# Designing a minibinder against an Actinomycetaceae DUF4253 protein

The binder covers a surface made mostly of loops on its target, a DUF4253 domain-containing protein from Actinomycetaceae. All structures and binding effects described here come from computation, not experiment.

Target sequence, possibly one domain of the protein: MTLNTLQPMSGYEGLYGPRHWVHETGLYELLSPYMCLPALSDDFARFDMIGSHVAGELLSLLPKANLEESQNSGPQVCDLLKACANNRGVYLSGYVVCAPRFDERISIDGIYLPSTPDCSAQAPYARSLALCWPILREKYGLTSAQGDPDEFLLVPTDFQSRNGWWIWWD

Starting binder, 86 residues: MERKRRHAEEFVEFVRERGYDGLDAPMVIRVLKELGFRDLEERFRELQRRKPKDPGSEERRRWERERRRLLEEINREILRFLRELE

Structure prediction before any mutation:
């Protein structure tokens, strides 16, 4: 907190919400158990494997501008959060941008979807994408995606070796 | 107009401090939208949509040069915007 009340710019609106909103709303604290350490910088950190409870909290916390954002051709943040909040076994990966940057927000660039009988076997990227992505996209409501994922592969999703599809947009 | 000026100033300062490689696509798009630079926004979205997947390819290196040139143009237009407000 500055000692000088003559700094009106420091309290001004950022691109997605009020300056410092990521920390002041408790969003960073909510994400902190999932942070990939060490952080790349003071104002940029990745998180991984957030689940349904955290996704539900984020739907309530995020400004509309952030909920409508997407990682390039990927789905909107709100659609990824809904997929995760409504489905146990769905997890999310992304990053948070913090003060002092004026574009404080989260971005979600990755999602883990559980395998299904229709989509349960690893194949080369192009074949897996052609066969499985349309099914998973529809099933989990990710139709706001403007393009195909850049990564699409079957990975372990938790400590008990349950497999899921890692899907990620650059 | 005060919000637009502040965010334009923040963008230019970000470029000065961190260079063009630090500019995230969502940030660039949001700034262009806020400033009403619709043609630049559309061009940048289209460029990002056609990002080559292979990071070592010649196509990716050409894309990176195109991206840098477009970001330089964006920064010049934002600087022009700021000068016209003086």
């Amino acid at each position: 907190m500055t000692l000088n009340t003559l700094q009106p710019m420091s309290g001004y609106e950022g691109l997605y919400g009020p300056r410092h909103w990521v920390h002041e709303t408790g969003l960073y604290e909510l994400l902190s158990p999932y942070m990939c350490l060490p952080a790349l910088s003071d104002d940029f950190a990745r998180f991984d494997m957030i689940g349904s409870h955290v996704a539900g909290e984020l739907l309530s916390l995020l400004p509309k501008a952030n909920l409508e954002e997407s990682q390039n051709s990927g789905p909107q943040v709100c659609d990824l959060l809904k997929a995760c909040a409504n489905n146990r076994g769905v997890y999310l990966s992304g990053y948070v941008v913090c003060a002092p940057r004026f574009d404080e927000r989260i971005s979600i660039d990755g999602i883990y979807l559980p395998s299904t009988p229709d989509c349960s076997a690893q194949a080369p990227y192009a074949r897996s994408l052609a066969l499985c992505w349309p099914i998973l996209r529809e099933k989990y409501g990710l139709t706001s995606a403007q393009g195909d994922p850049d990564e699409f592969l079957l990975v372990p999703t938790d400590f008990q070796s349950r497999n899921g599809w890692w899907i990620w947009w650059d | 107009m005060e919000r637009k000026r502040r965010h334009a100033e923040e963008f230019v300062e970000f470029v000065r401090e961190r260079g063009y490689d630090g500019l995230d696509a969502p940030m660039v798009i949001r700034v262009l939208k806020e400033l009403g630079f619709r043609d630049l926004e559309e061009r940048f979205r289209e460029l990002q949509r056609r990002k080559p997947k292979d990071p070592g390819s010649e196509e990716r290196r050409r894309w990176e040069r195109e991206r840098r040139r477009l970001l330089e143009e964006i920064n010049r237009e934002i600087l022009r915007f700021l000068r016209e407000l003086e």

The binder's first two helices meet the target's hydrophobic L15 and F102, while salt bridges reach target R19, D43, R101, R105, D150 and D170. Each trial makes substitutions in the parent, meaning the best binder so far.

1. Is predicted binding stronger or weaker with F11Y? Neither; it is about equal, and the parent stays. In helix 1, phenylalanine and tyrosine alike only graze target F102, so the added hydroxyl appears to be tolerated without contributing.

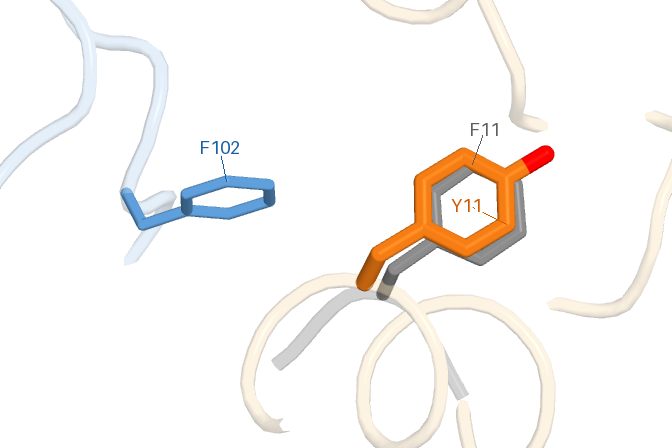
F11Y beside target F102, with the old side chain gray, the new one orange and the target blue. Throughout, dashed lines are the polar contacts of just the one model drawn; some don't hold up in repeat predictions, and the text doesn't count them.

2. How does P26W/E34Q affect modelled binding? Negatively. In helix 2, tryptophan keeps proline's contacts with target E69 and R105, adds S70, Q71, V77 and S107, and hydrogen-bonds to the S70 backbone. Either residue at binder position 34 just brushes target L15. Packing against target G14 and A65 is lost, so the bulky ring may shift the binder, though neither substitution is tested alone.

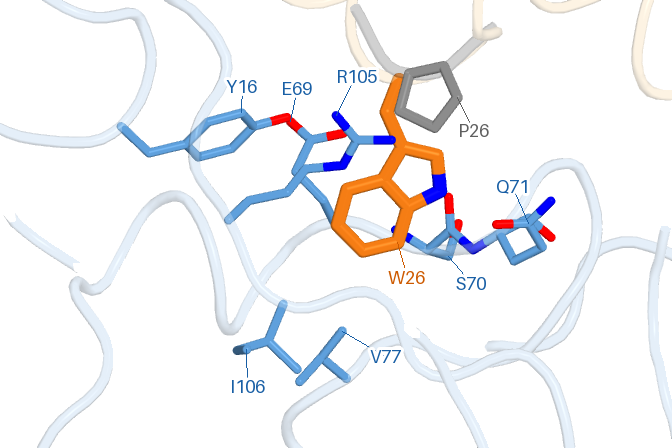
P26W among target Y16, E69, S70, Q71, V77 and R105.

3. Does F14L give better predicted affinity than the parent has? No, about equal, so F14 stays. Leucine rests against target R101 as phenylalanine does, suggesting that this helix 1 contact needs no aromatic ring.

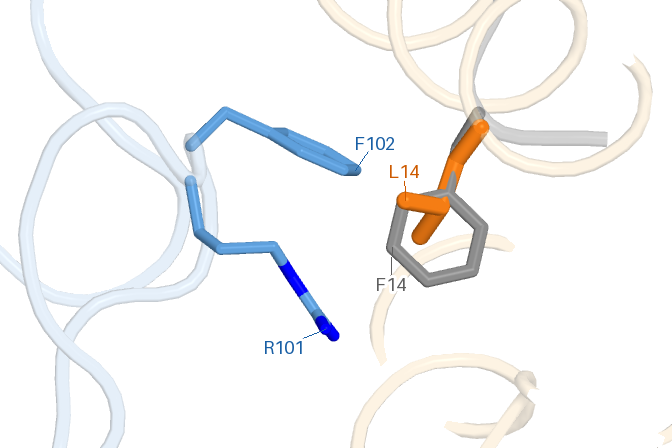
F14L beside target R101 and F102.

4. If built, would R18S/K53R be expected to outbind the parent? Probably not; they would be even, and the parent stays. Serine in helix 1 gives up a salt bridge to target D43 but removes a positive charge near target R101. In a binder loop, R53 trades lysine's hydrogen bond to target Y125 and salt bridge to D150 for packing against both and a bond to the D150 backbone. Binder R60 also pairs with target D170. Gains and losses may cancel.

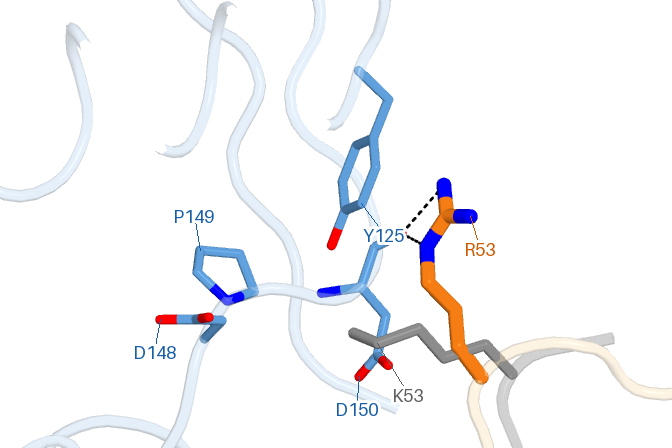
K53R with target Y125, D148, P149 and D150.

5. Does H7W undermine the parent's predicted binding? Yes, it does. Tryptophan still lies against target G14, L15 and F102, but loses histidine's hydrogen bond to the target's E13 backbone. This helix 1 site may prefer a smaller, polar side chain.

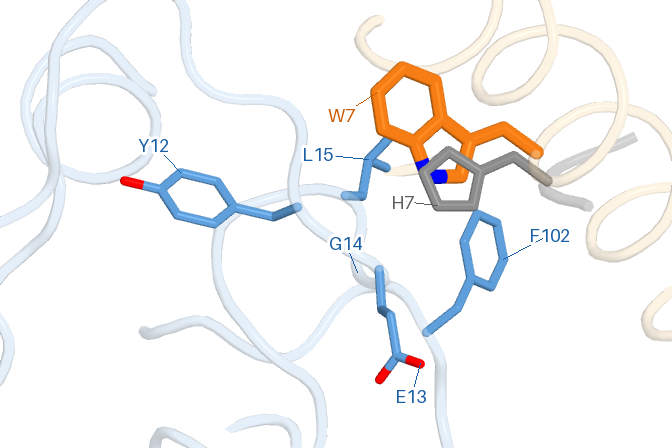
H7W among target Y12, E13, G14, L15 and F102.

6. Which word fits the computed binding of P26V, stronger or weaker? Stronger, and this variant becomes the parent. Valine retains target E69 and R105 and also reaches Q71. Elsewhere, binder R6 gains target E13 while binder R30 loses target A65. The compact branched side chain may fit more snugly, and replacing proline also restores a backbone NH.

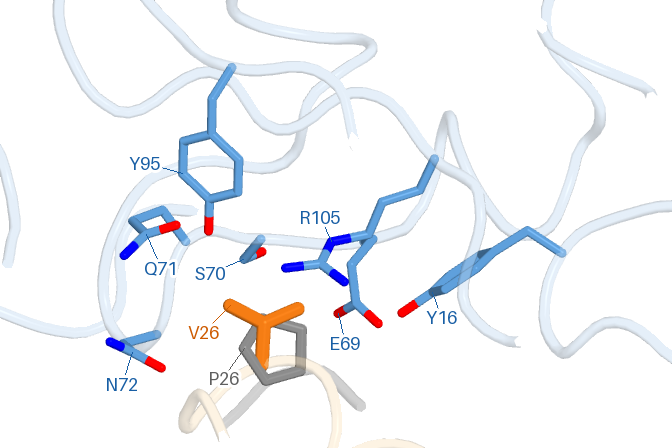
P26V with target residues including E69, Q71 and R105.

7. How is predicted binding affected by M27R/E34M? Very negatively, and no reliable bound arrangement emerges. In the parent's helix 2, M27 sits against target F102 and D103, while E34 hardly reaches target L15. Arginine may be unwelcome so near target R101 and R105, but the two substitutions cannot be separated.

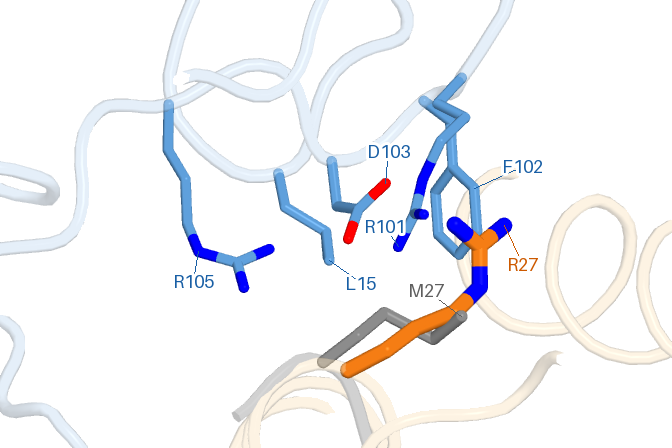
M27R laid onto the parent's pose, with target L15, R101, F102, D103 and R105.

8. Does F14Q/R30L improve on the parent's computed affinity? No, it is far poorer, and the binder's placement becomes uncertain. The parent's F14 contacts target R101, and its R30, in helix 2, contacts target L15 and Y16. Losing the hydrophobic ring, arginine's reach and charge, or both could be responsible.

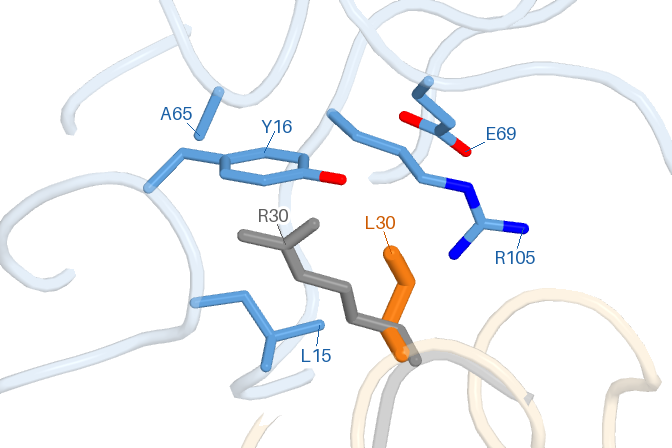
R30L with target L15, Y16, A65, E69 and R105.

9. Would V26Q, once made, be expected to beat the parent at binding? Probably not; it would fall short. Glutamine keeps target E69 and hydrogen-bonds to S107 and the S70 backbone, but gives up valine's packing against Q71 and R105. Despite new contacts elsewhere, binder R3 and R6 lose target L15 and E13, respectively. The new bonds may not repay the cost of stripping water from an amide.

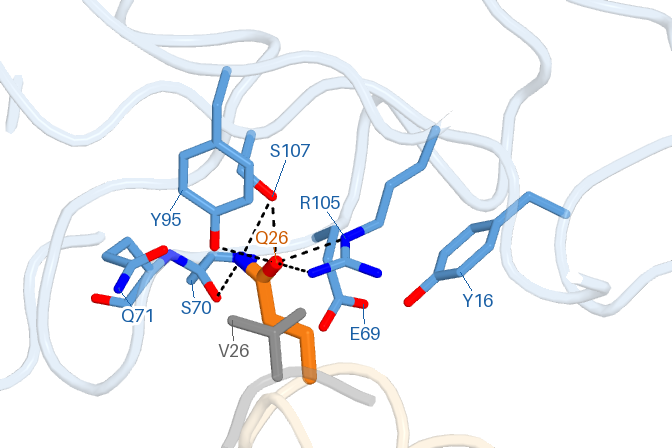
V26Q among target E69, S70, Q71, R105 and S107.

10. Does F11G undercut the parent's modelled binding? Yes, severely. Both residues make only glancing contact with target F102, which cannot explain the drop. However, binder R3 loses its bond to the target's L15 backbone, and binder R6 leaves target E13. The ring probably supports the binder's own fold, whereas flexible glycine may loosen helix 1.

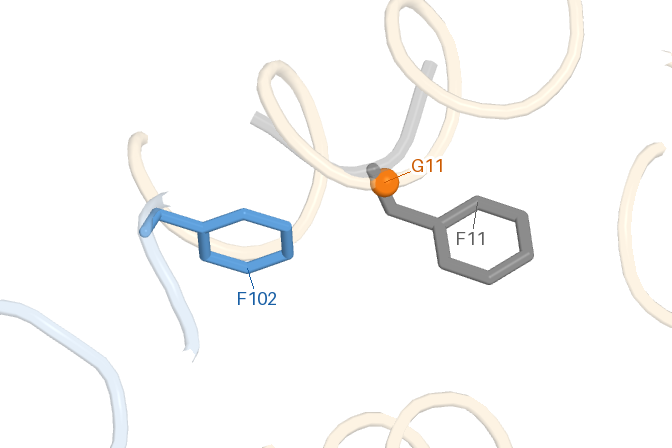
F11G beside target F102.

11. With F11N/V26L, is predicted binding stronger or weaker? Much weaker, with no dependable bound structure to inspect. Leucine may crowd valine's place against target E69, Q71 and R105. Yet trial 10 suggests that losing the binder's F11 ring could be enough, so leucine's own effect remains unknown.

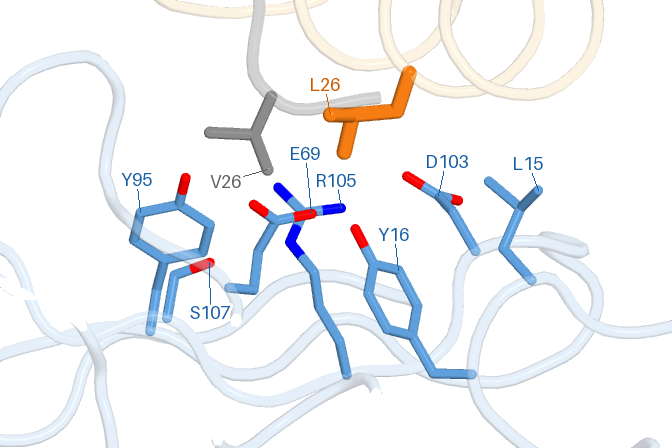
V26L laid onto the parent's pose, with target residues including Y16, E69, Y95 and R105.

12. What does V26D/V31L do to computed binding? It weakens it greatly. Aspartate turns valine's packing against target E69, Q71 and R105 into marginal contact, perhaps because E69 repels it. Further along helix 2, V31 nestles against target L15 and F102, whereas leucine only skims L15. Binder R3 and R6 also lose contacts, although R30 regains target A65. Either substitution could drive the decline.

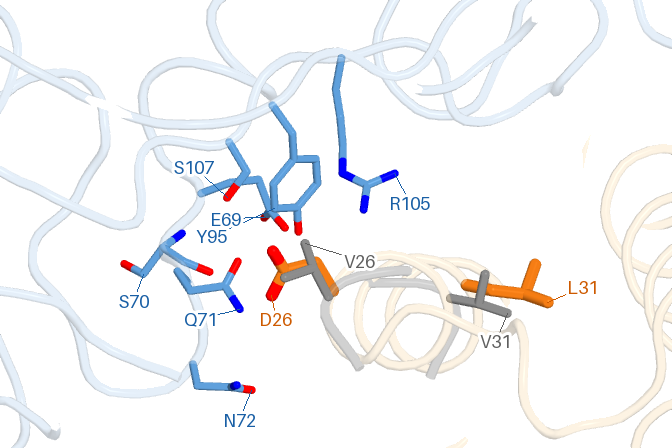
The V26D/V31L variant with target residues including E69, Q71 and R105.

13. Does D24E raise predicted affinity above the parent's? No, it is about equal, and D24 stays. In this binder loop, aspartate forms salt bridges with target R101 and R105, while the longer glutamate keeps only R101. Both sit near the like-charged target D103. Binder K53 gains packing against target Y125, which may offset the loss.

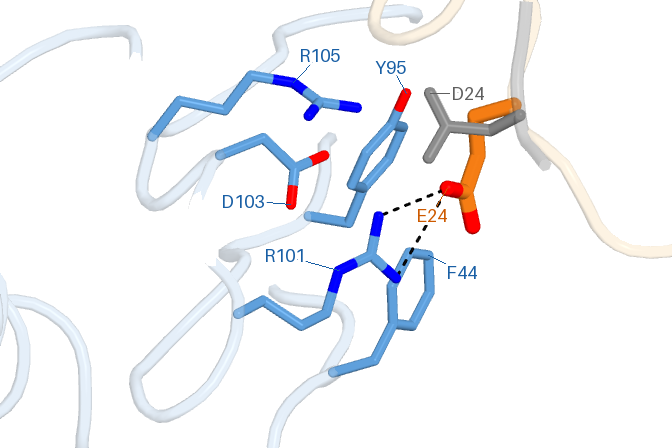
D24E with the target's F44, Y95, R101, D103 and R105.

14. If built, would H7N/F44M be expected to bind better than the parent? Most likely, yes, and both substitutions carry forward. Asparagine exchanges histidine's bonds to the target's E13 and G14 backbone for a hydrogen bond and packing with Y12, while keeping L15. Binder position 44, in helix 3, has no lasting target contact before or after. Binder F14, Q48 and K53 gain packing against target F102, N72 and Y125, respectively, while binder R6 leaves target E13. Asparagine offers the more direct explanation, but methionine could act through the fold.

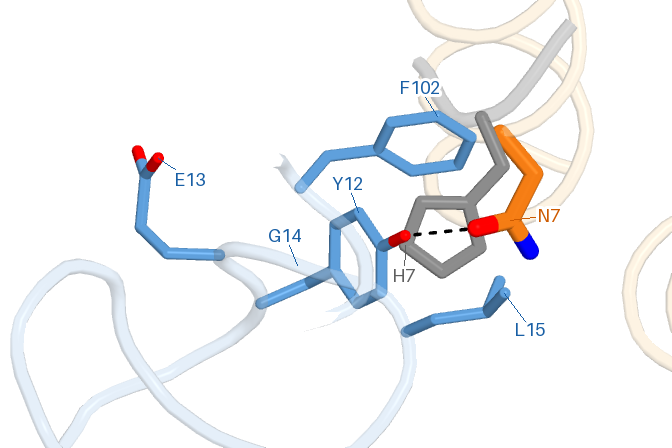
H7N among target Y12, E13, G14, L15 and F102.

15. Does N7H/V26P erode the parent's predicted binding? Yes, sharply. Histidine gives up target Y12 and returns to the E13 backbone, while proline holds target E69 but not Q71 or R105. The packing just gained by binder F14, Q48 and K53 disappears. Only F44M now distinguishes this variant from the start, so it apparently cannot sustain the gains alone.

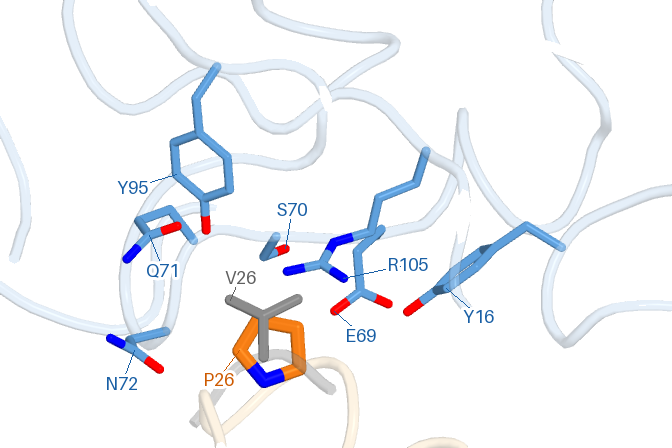
V26P with target residues including E69, Q71 and R105.

The best design is H7N/P26V/F44M, from trial 14. It is predicted to bind far better than the start, with a confidently modelled interface.

Final sequence: MERKRRNAEEFVEFVRERGYDGLDAVMVIRVLKELGFRDLEERMRELQRRKPKDPGSEERRRWERERRRLLEEINREILRFLRELE

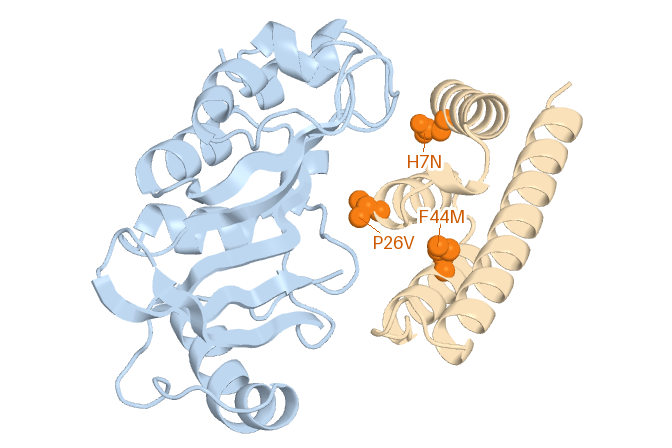
The final complex, with the target pale blue, the binder pale orange and side chains that differ from the start as orange spheres.

The predictions favor a binder that covers target L15 and F102 with hydrophobic M27 and V31, supported by R30 and by phenylalanine or leucine at position 14. They favor compact, nonpolar valine at 26, facing target E69, Q71 and R105, and a small hydrogen-bonding residue at 7, facing target Y12, although asparagine is tested only alongside M44. Complementary charges complete the interface: binder E10 pairs with target R19, an acid at 24 with R101, and binder K51 with D170. The salt bridges of binder R18 and K53 seem more negotiable.

The predictions also favor keeping an aromatic ring at binder position 11, and avoiding glycine there, tryptophan at 7 and glutamine at 26. Bulky or acidic residues at 26, arginine at 27 and leucine at 30 or 31 are suspect, though that evidence comes only from paired substitutions.